A phenylalanine on a strand of the target offered its backbone to the binder as a hydrogen-bonding partner, beside a patch of greasy helical side chains. The target was the epsilon subunit of F0F1 ATP synthase from Oceanidesulfovibrio, and the binder was a nanobody that met it mostly through CDR3.

Target sequence: MHVRILLPEKVLAEHDGVAKVNGEALDGGFCLKPRHVDYVAVLGTGLVSITTDQGEEIFYAVAEGMVVKHGDEVRFAVRDGAGGSDLGRLREVIKERFAERDNDEIQAKSIAWKMEAGFIRRLMELERGY

Starting nanobody: QVQLVESGGGLAKPGGSLRLSCVATGTIKKIEIMGWYRQAPGKDRELVAEITSDGSTNYADSVKGRFTISRDDAKNAVYLQMSDLKSEDTAVYYCNIFALIKTRVTDAFGLYWGQGTRVTVSS

Folding the sequences together gives this model.
Amino acid sequence: MHVRILLPEKVLAEHDGVAKVNGEALDGGFCLKPRHVDYVAVLGTGLVSITTDQGEEIFYAVAEGMVVKHGDEVRFAVRDGAGGSDLGRLREVIKERFAERDNDEIQAKSIAWKMEAGFIRRLMELERGY
Amino acid sequence: QVQLVESGGGLAKPGGSLRLSCVATGTIKKIEIMGWYRQAPGKDRELVAEITSDGSTNYADSVKGRFTISRDDAKNAVYLQMSDLKSEDTAVYYCNIFALIKTRVTDAFGLYWGQGTRVTVSS
């Protein structure tokens, strides 16, 4: 799969050779893979993970928007987002996600999503001193 | 691409010691969190210990006082000194890192797991 994360004024991320994309839509978690059916969802503030064909798992924070899978193309069109180089904005997007969600709801989701939530909490704990 | 190479697992007797090592290689800008998880047969994977880039540590209650995590940023390495080993410590131990990496477009955080090293504690 080819994955792009688009902001109003720039491309935040672009990845080739993607094996899966995990995220959280307003109606539940999703996992997009090659040869899966086309998909469209509305996104709130949350975390997106991209797993490459080489097994790398790479994370971005996104604000409200949409994700569209059309064939082998996956596009996120979001109001805002952050990668690692904009750590302050990444933290703010992640804080908003946790403020919006019940811990019990997070724990009821898939094991993969629970592991991501655990790392989100650790990242926020790390960055308090920054 | 980032690769994790684990070593130091094996067989130990109760009360014995082992030292696990994990070295990260590849295009890494900074490793923020290094850690060890373990999974015993029929159980969920659990955190054992982790260490942040500023040296702060976190341990599972079951290993506090017995295990010590440390890191060497010059080598991109993390270590787990295991002492006073118990049969309950028998598991596959996984190295895990959370790191800032370069992508084509921007820097991003990546999560990486080792293949695991087996630790067996039996009399």

All structures and changes in binding described here were computed, not measured. Residues are numbered sequentially along each chain, without an antibody numbering scheme. Every mutation lay in the binder's CDR3, and each mutant was compared with the parent sequence, the best design up to that point.

## Mutant 1: F98->S

Binder F98 rested against target F119 and L123, both helical. Shrinking it to serine was predicted to diminish binding greatly. No reliable binding mode emerged, probably because a small hydroxyl side chain could not cover that hydrophobic surface.

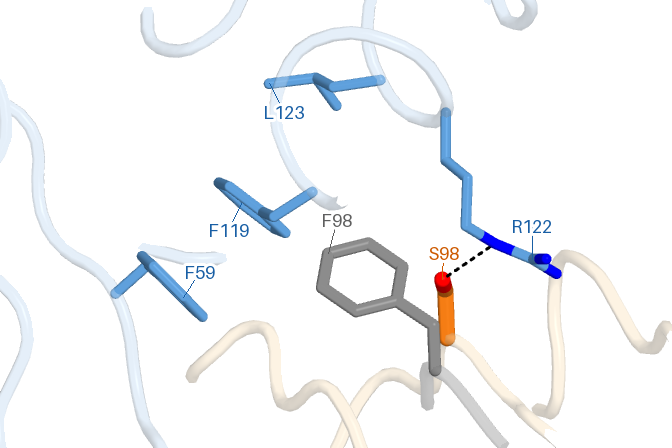
F98->S near target F119 and L123, with the old side chain gray, the new one orange and target residues blue. Dashes in these pictures mark polar contacts in a single prediction; the description keeps to bonds found in a majority of the models.

## Mutant 2: T106->Y

T106 formed a hydrogen bond with target S85, in a loop. With tyrosine there, predicted binding fell sharply. The complex could not be modelled with confidence; the long ring may not have fitted where threonine did.

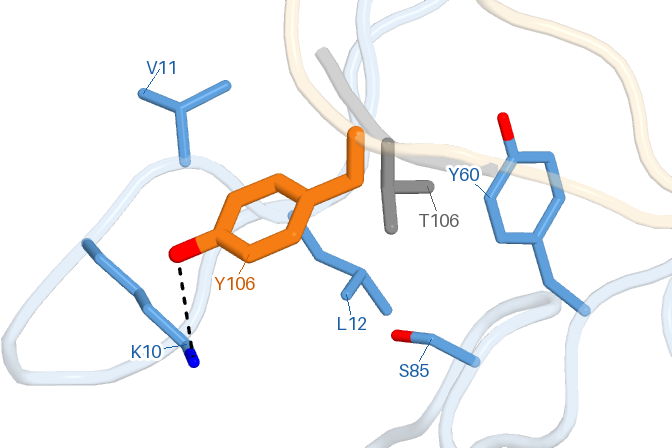
T106->Y with target L12, Y60 and S85.

## Mutant 3: D107->R and A108->R

D107 made a backbone hydrogen bond to target G84 and touched S85, while A108 lay against target Y60. The two arginines were predicted to diminish binding severely. No dependable placement was found. Added bulk or positive charge could have been responsible, at either position.

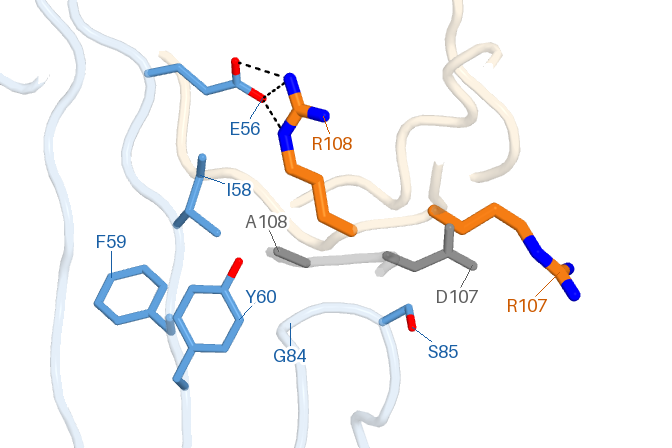
D107->R and A108->R beside target Y60, G84 and S85.

## Mutant 4: L111->I

L111 was hydrogen-bonded, backbone to backbone, with target E57. Isoleucine was predicted to boost binding, and this mutant became the parent sequence.

I111 kept that bond and added packing against target F59, F119 and R122. Binder E50 switched its salt bridge from target R122 to R121, which also gained a hydrogen bond from framework Y37. Beta-branched side chains favor extended backbones, so isoleucine plausibly suited pairing with the target strand.

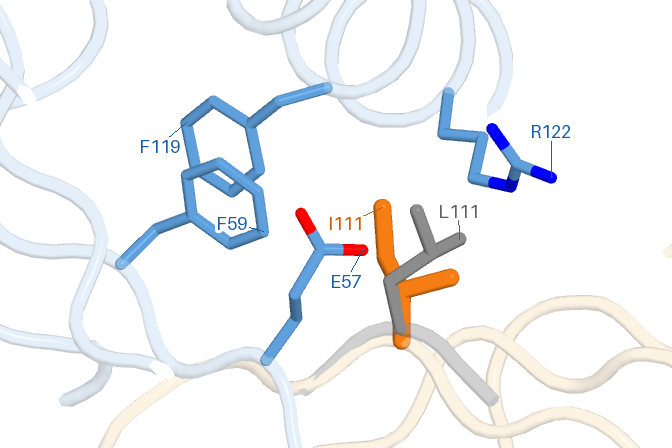
L111->I among target E57, F59, F119 and R122.

## Mutant 5: R104->V and V105->L

R104 formed a salt bridge with target D16, and V105 lay along the target strand from V11 to E14. Together the mutations diminished predicted binding. V104 had no lasting partner, L105 no longer reached E14, and binder T103 lost target H15. Losing the charge pair was a likely cost, though the two effects were not separated.

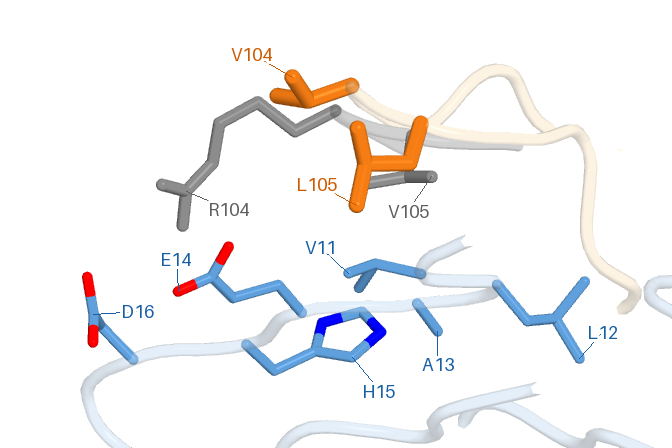
R104->V and V105->L along target V11 to D16.

## Mutant 6: R104->H

This time R104, the partner of target D16, was changed alone. Histidine was expected to diminish binding. It leaned on target E14 but formed no salt bridge, presumably being too short and too rarely charged to stand in for arginine.

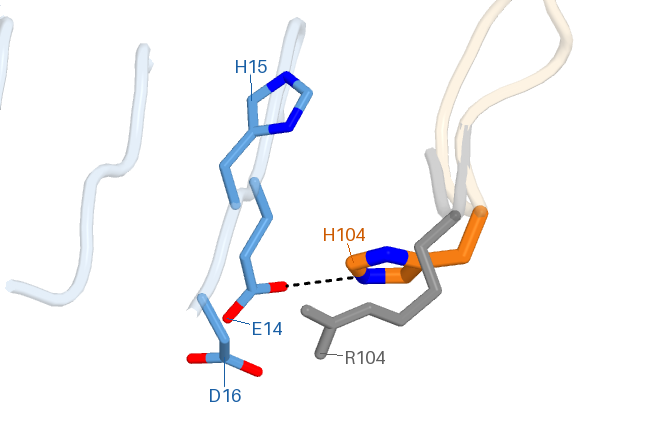
R104->H near target E14, H15 and D16.

## Mutant 7: A108->T and F109->D

A108 touched target Y60. F109 paired its backbone with target F59 and set its ring among G84, L87, L90, F119 and L126. The prediction for the pair was a steep loss of binding, with no trustworthy pose. A carboxylate among those nonpolar residues was the obvious suspect, although threonine may have contributed.

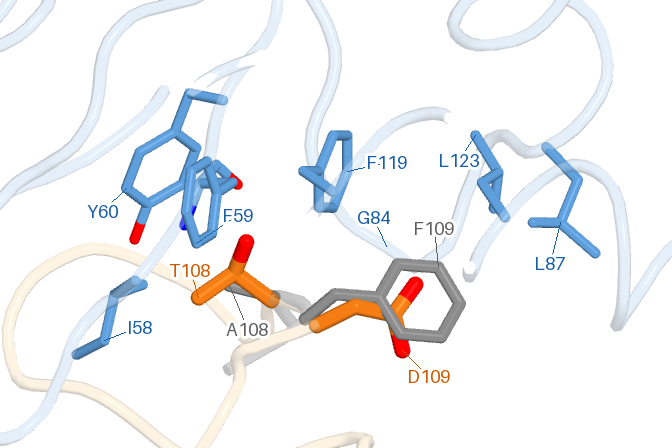
A108->T and F109->D, laid onto the parent's pose, near target F59, Y60, L87 and F119.

## Mutant 8: F109->L

Here only F109 changed, in its pocket of target leucines and F119. Leucine was predicted to diminish binding. It preserved the backbone bond to target F59 and the contacts with G84, L87 and F119, but fell short of L90 and L126. Hydrophobicity without the ring's reach seemed insufficient.

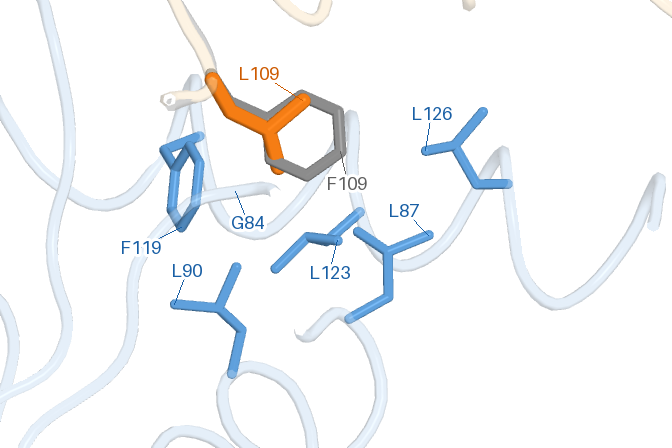
F109->L among target L87, L90, F119 and L126.

## Mutant 9: V105->Y and F109->Y

V105 covered target V11 to E14, and F109 occupied the hydrophobic pocket. The two tyrosines boosted predicted binding, and both passed into the parent sequence.

Y105 gave up target L12 but gained a hydrogen bond to E14. Y109 held the pocket contacts except target L90, and binder R104 let go of target D16. The new hydrogen bond may have helped, but neither tyrosine was tested alone.

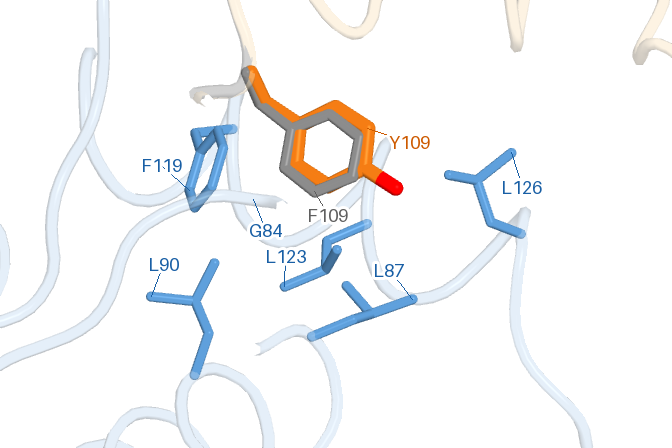
F109->Y among target G84, L87, F119 and L126.

## Mutant 10: D107->H

D107 met target G84 through its backbone. A large drop in binding was predicted for histidine. The backbone bond survived, so the contacts did not explain the result; aspartate may have helped to shape the CDR3 loop.

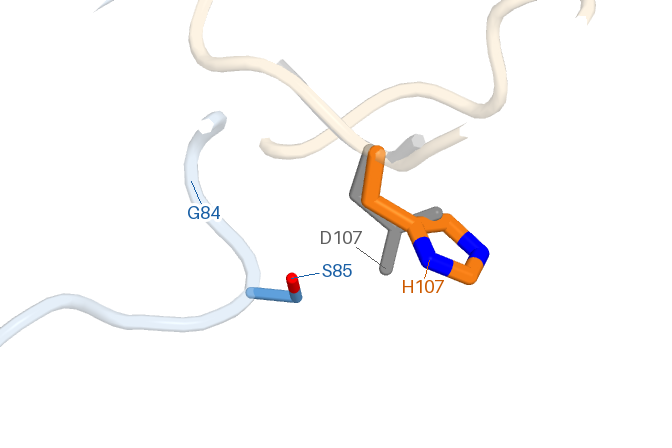
D107->H beside target G84 and S85.

## Mutant 11: D107->H and Y109->I

D107 was bonded to target G84, while Y109 paired with target F59 and touched G84, L87, F119 and L126. This combination was predicted to diminish binding greatly, and it yielded no convincing complex. Histidine had been costly alone, so isoleucine's share was unclear.

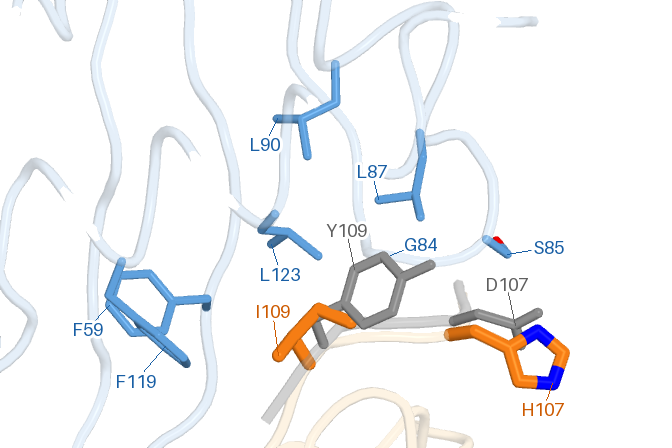
D107->H and Y109->I near target G84, S85, L87 and F119.

## Mutant 12: F98->W

In the parent, binder F98 contacted target F119, R122, L123 and L126. Tryptophan was predicted to diminish binding markedly. The pose shifted, placing W98 against I94 and the target's own F98, while binder I33 and Y37 lost target L126 and R121, respectively. The double ring was probably too large for the original seat.

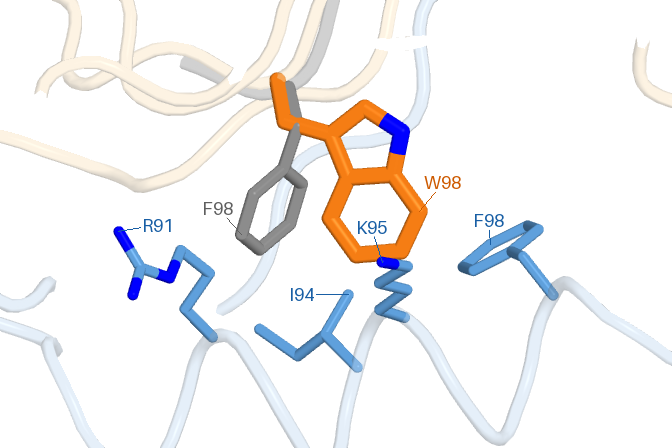
F98->W near target I94 and F98, with the old binder laid onto the new pose.

## Mutant 13: T106->Y

T106 now touched target L12 as well as bonding to S85. On this parent, too, tyrosine brought a heavy predicted loss of binding. Y106 lay against target K10 and L12 without the S85 hydrogen bond, suggesting that the position needed a short polar side chain.

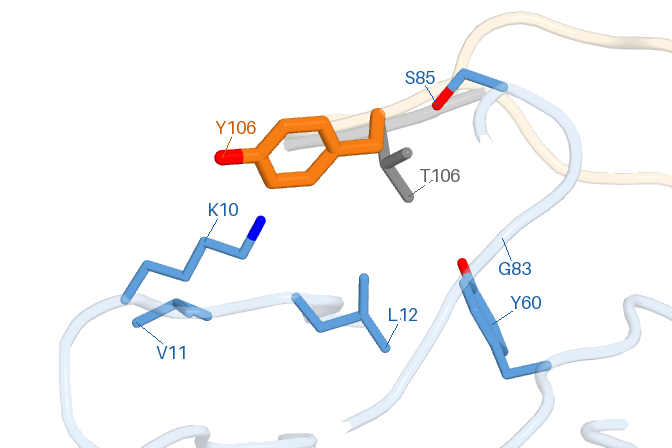
T106->Y with target K10, L12 and S85.

## Mutant 14: R104->Y

R104 had by now formed a salt bridge with target E14. Binding was predicted to diminish greatly with tyrosine. Y104 found no stable contact, and binder T106 and I111 lost target L12 and R122, respectively. A neutral ring apparently could not tether the loop to this acidic patch.

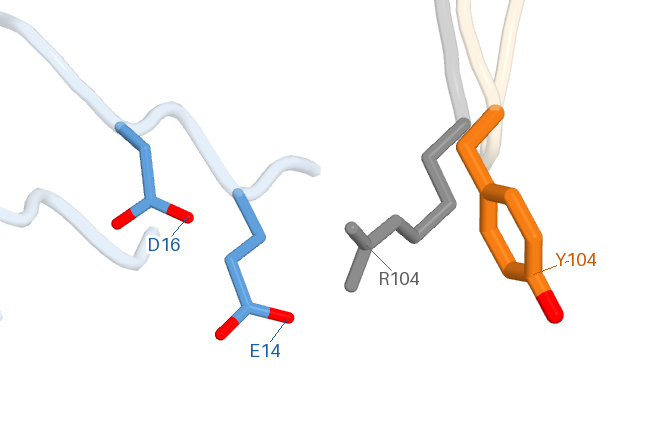
R104->Y near target E14 and D16.

## Mutant 15: G110->A

G110 only grazed target E57 and I58. Adding a methyl group was predicted to boost binding, and alanine joined the parent sequence. A110 packed against target I58, probably filling a small gap while stiffening the backbone between the strand-pairing residues on either side.

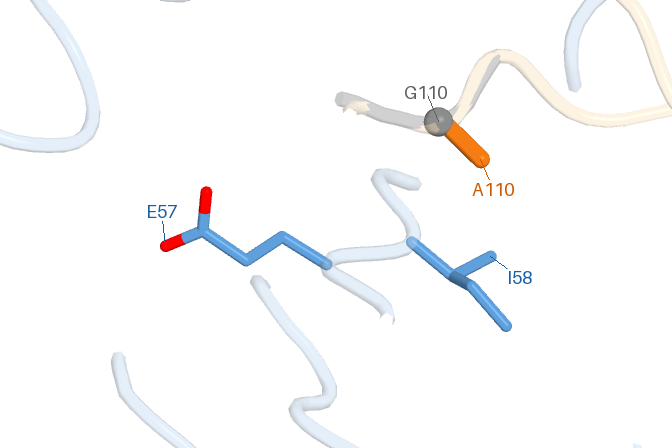
G110->A beside target E57 and I58.

## Mutant 16: F98->Q

Binder F98 still sat against target F119, R122, L123 and L126. Glutamine greatly diminished predicted binding. Q98 held no consistent contact, and binder Y37, E50 and N96 lost bonds to target R121 or R122. The phenyl ring thus seemed to support the surrounding polar network as well.

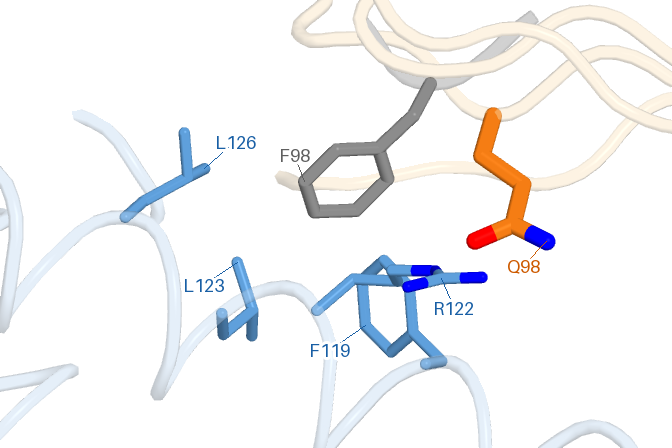
F98->Q with target F119, R122, L123 and L126.

## Mutant 17: A110->K

A110 lay against target I58. Lysine was predicted to diminish binding drastically, and no pose could be assigned with confidence. A space that suited a methyl group probably could not take a long, charged chain, despite the target glutamates nearby.

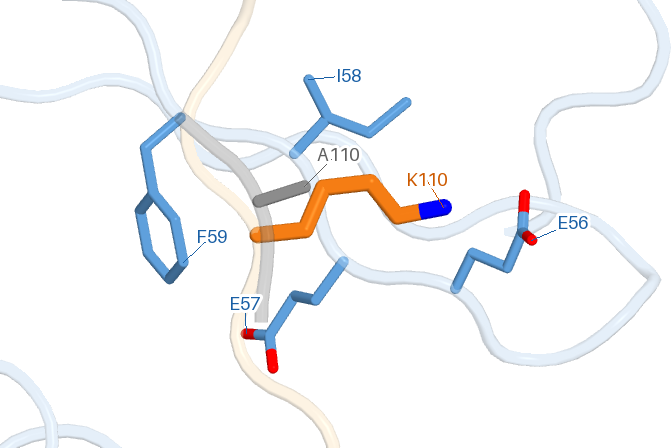
A110->K along target E56 to F59.

## Mutant 18: R104->S and I111->L

R104 paired with target E14, while I111 bonded to target E57 and touched F59 and R122. The double mutant was expected to diminish binding. S104 scarcely reached E14, whereas L111 retained isoleucine's contacts. The missing salt bridge was a plausible cause, but leucine had also been the poorer residue earlier.

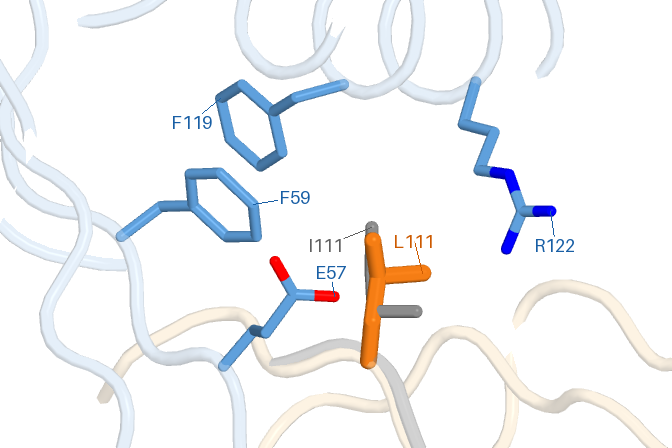
I111->L among target E57, F59, F119 and R122.

## What the target wanted

The best design was mutant 15, carrying V105->Y, F109->Y, G110->A and L111->I. It had a confidently modelled interface and was predicted to bind far better than the starting nanobody.

Final nanobody: QVQLVESGGGLAKPGGSLRLSCVATGTIKKIEIMGWYRQAPGKDRELVAEITSDGSTNYADSVKGRFTISRDDAKNAVYLQMSDLKSEDTAVYYCNIFALIKTRYTDAYAIYWGQGTRVTVSS

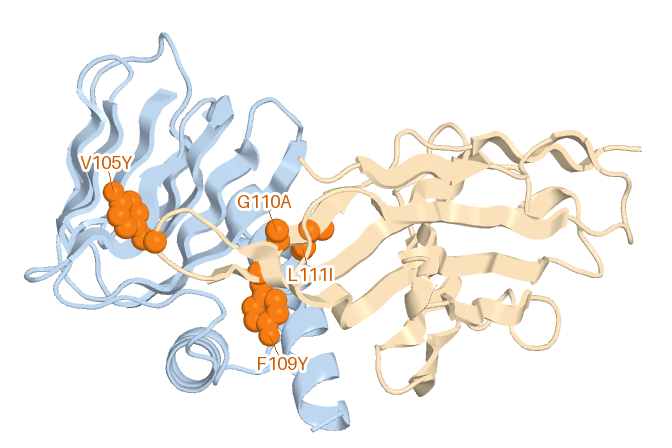
The final complex, with the target pale blue, the binder pale orange and side chains that differ from the start as orange spheres.

The predictions favored a CDR3 whose backbone paired with target E57, F59 and G84, with two aromatic anchors on the helices: phenylalanine at binder position 98, against target F119, L123 and L126, and tyrosine or phenylalanine at 109, near target L87 and L90. Along the target strand, they favored a small alanine at binder position 110 and a beta-branched isoleucine at 111.

Around that core, they favored binder R104 for target E14 or D16, T106 for target S85, and aspartate at binder position 107. Binder Y105 suited target E14, though its benefit was seen only together with Y109. The changes to avoid were polar or oversized residues at binder position 98, a smaller side chain at 109, tyrosine at 106, histidine at 107, lysine at 110, and loss of the positive charge at 104.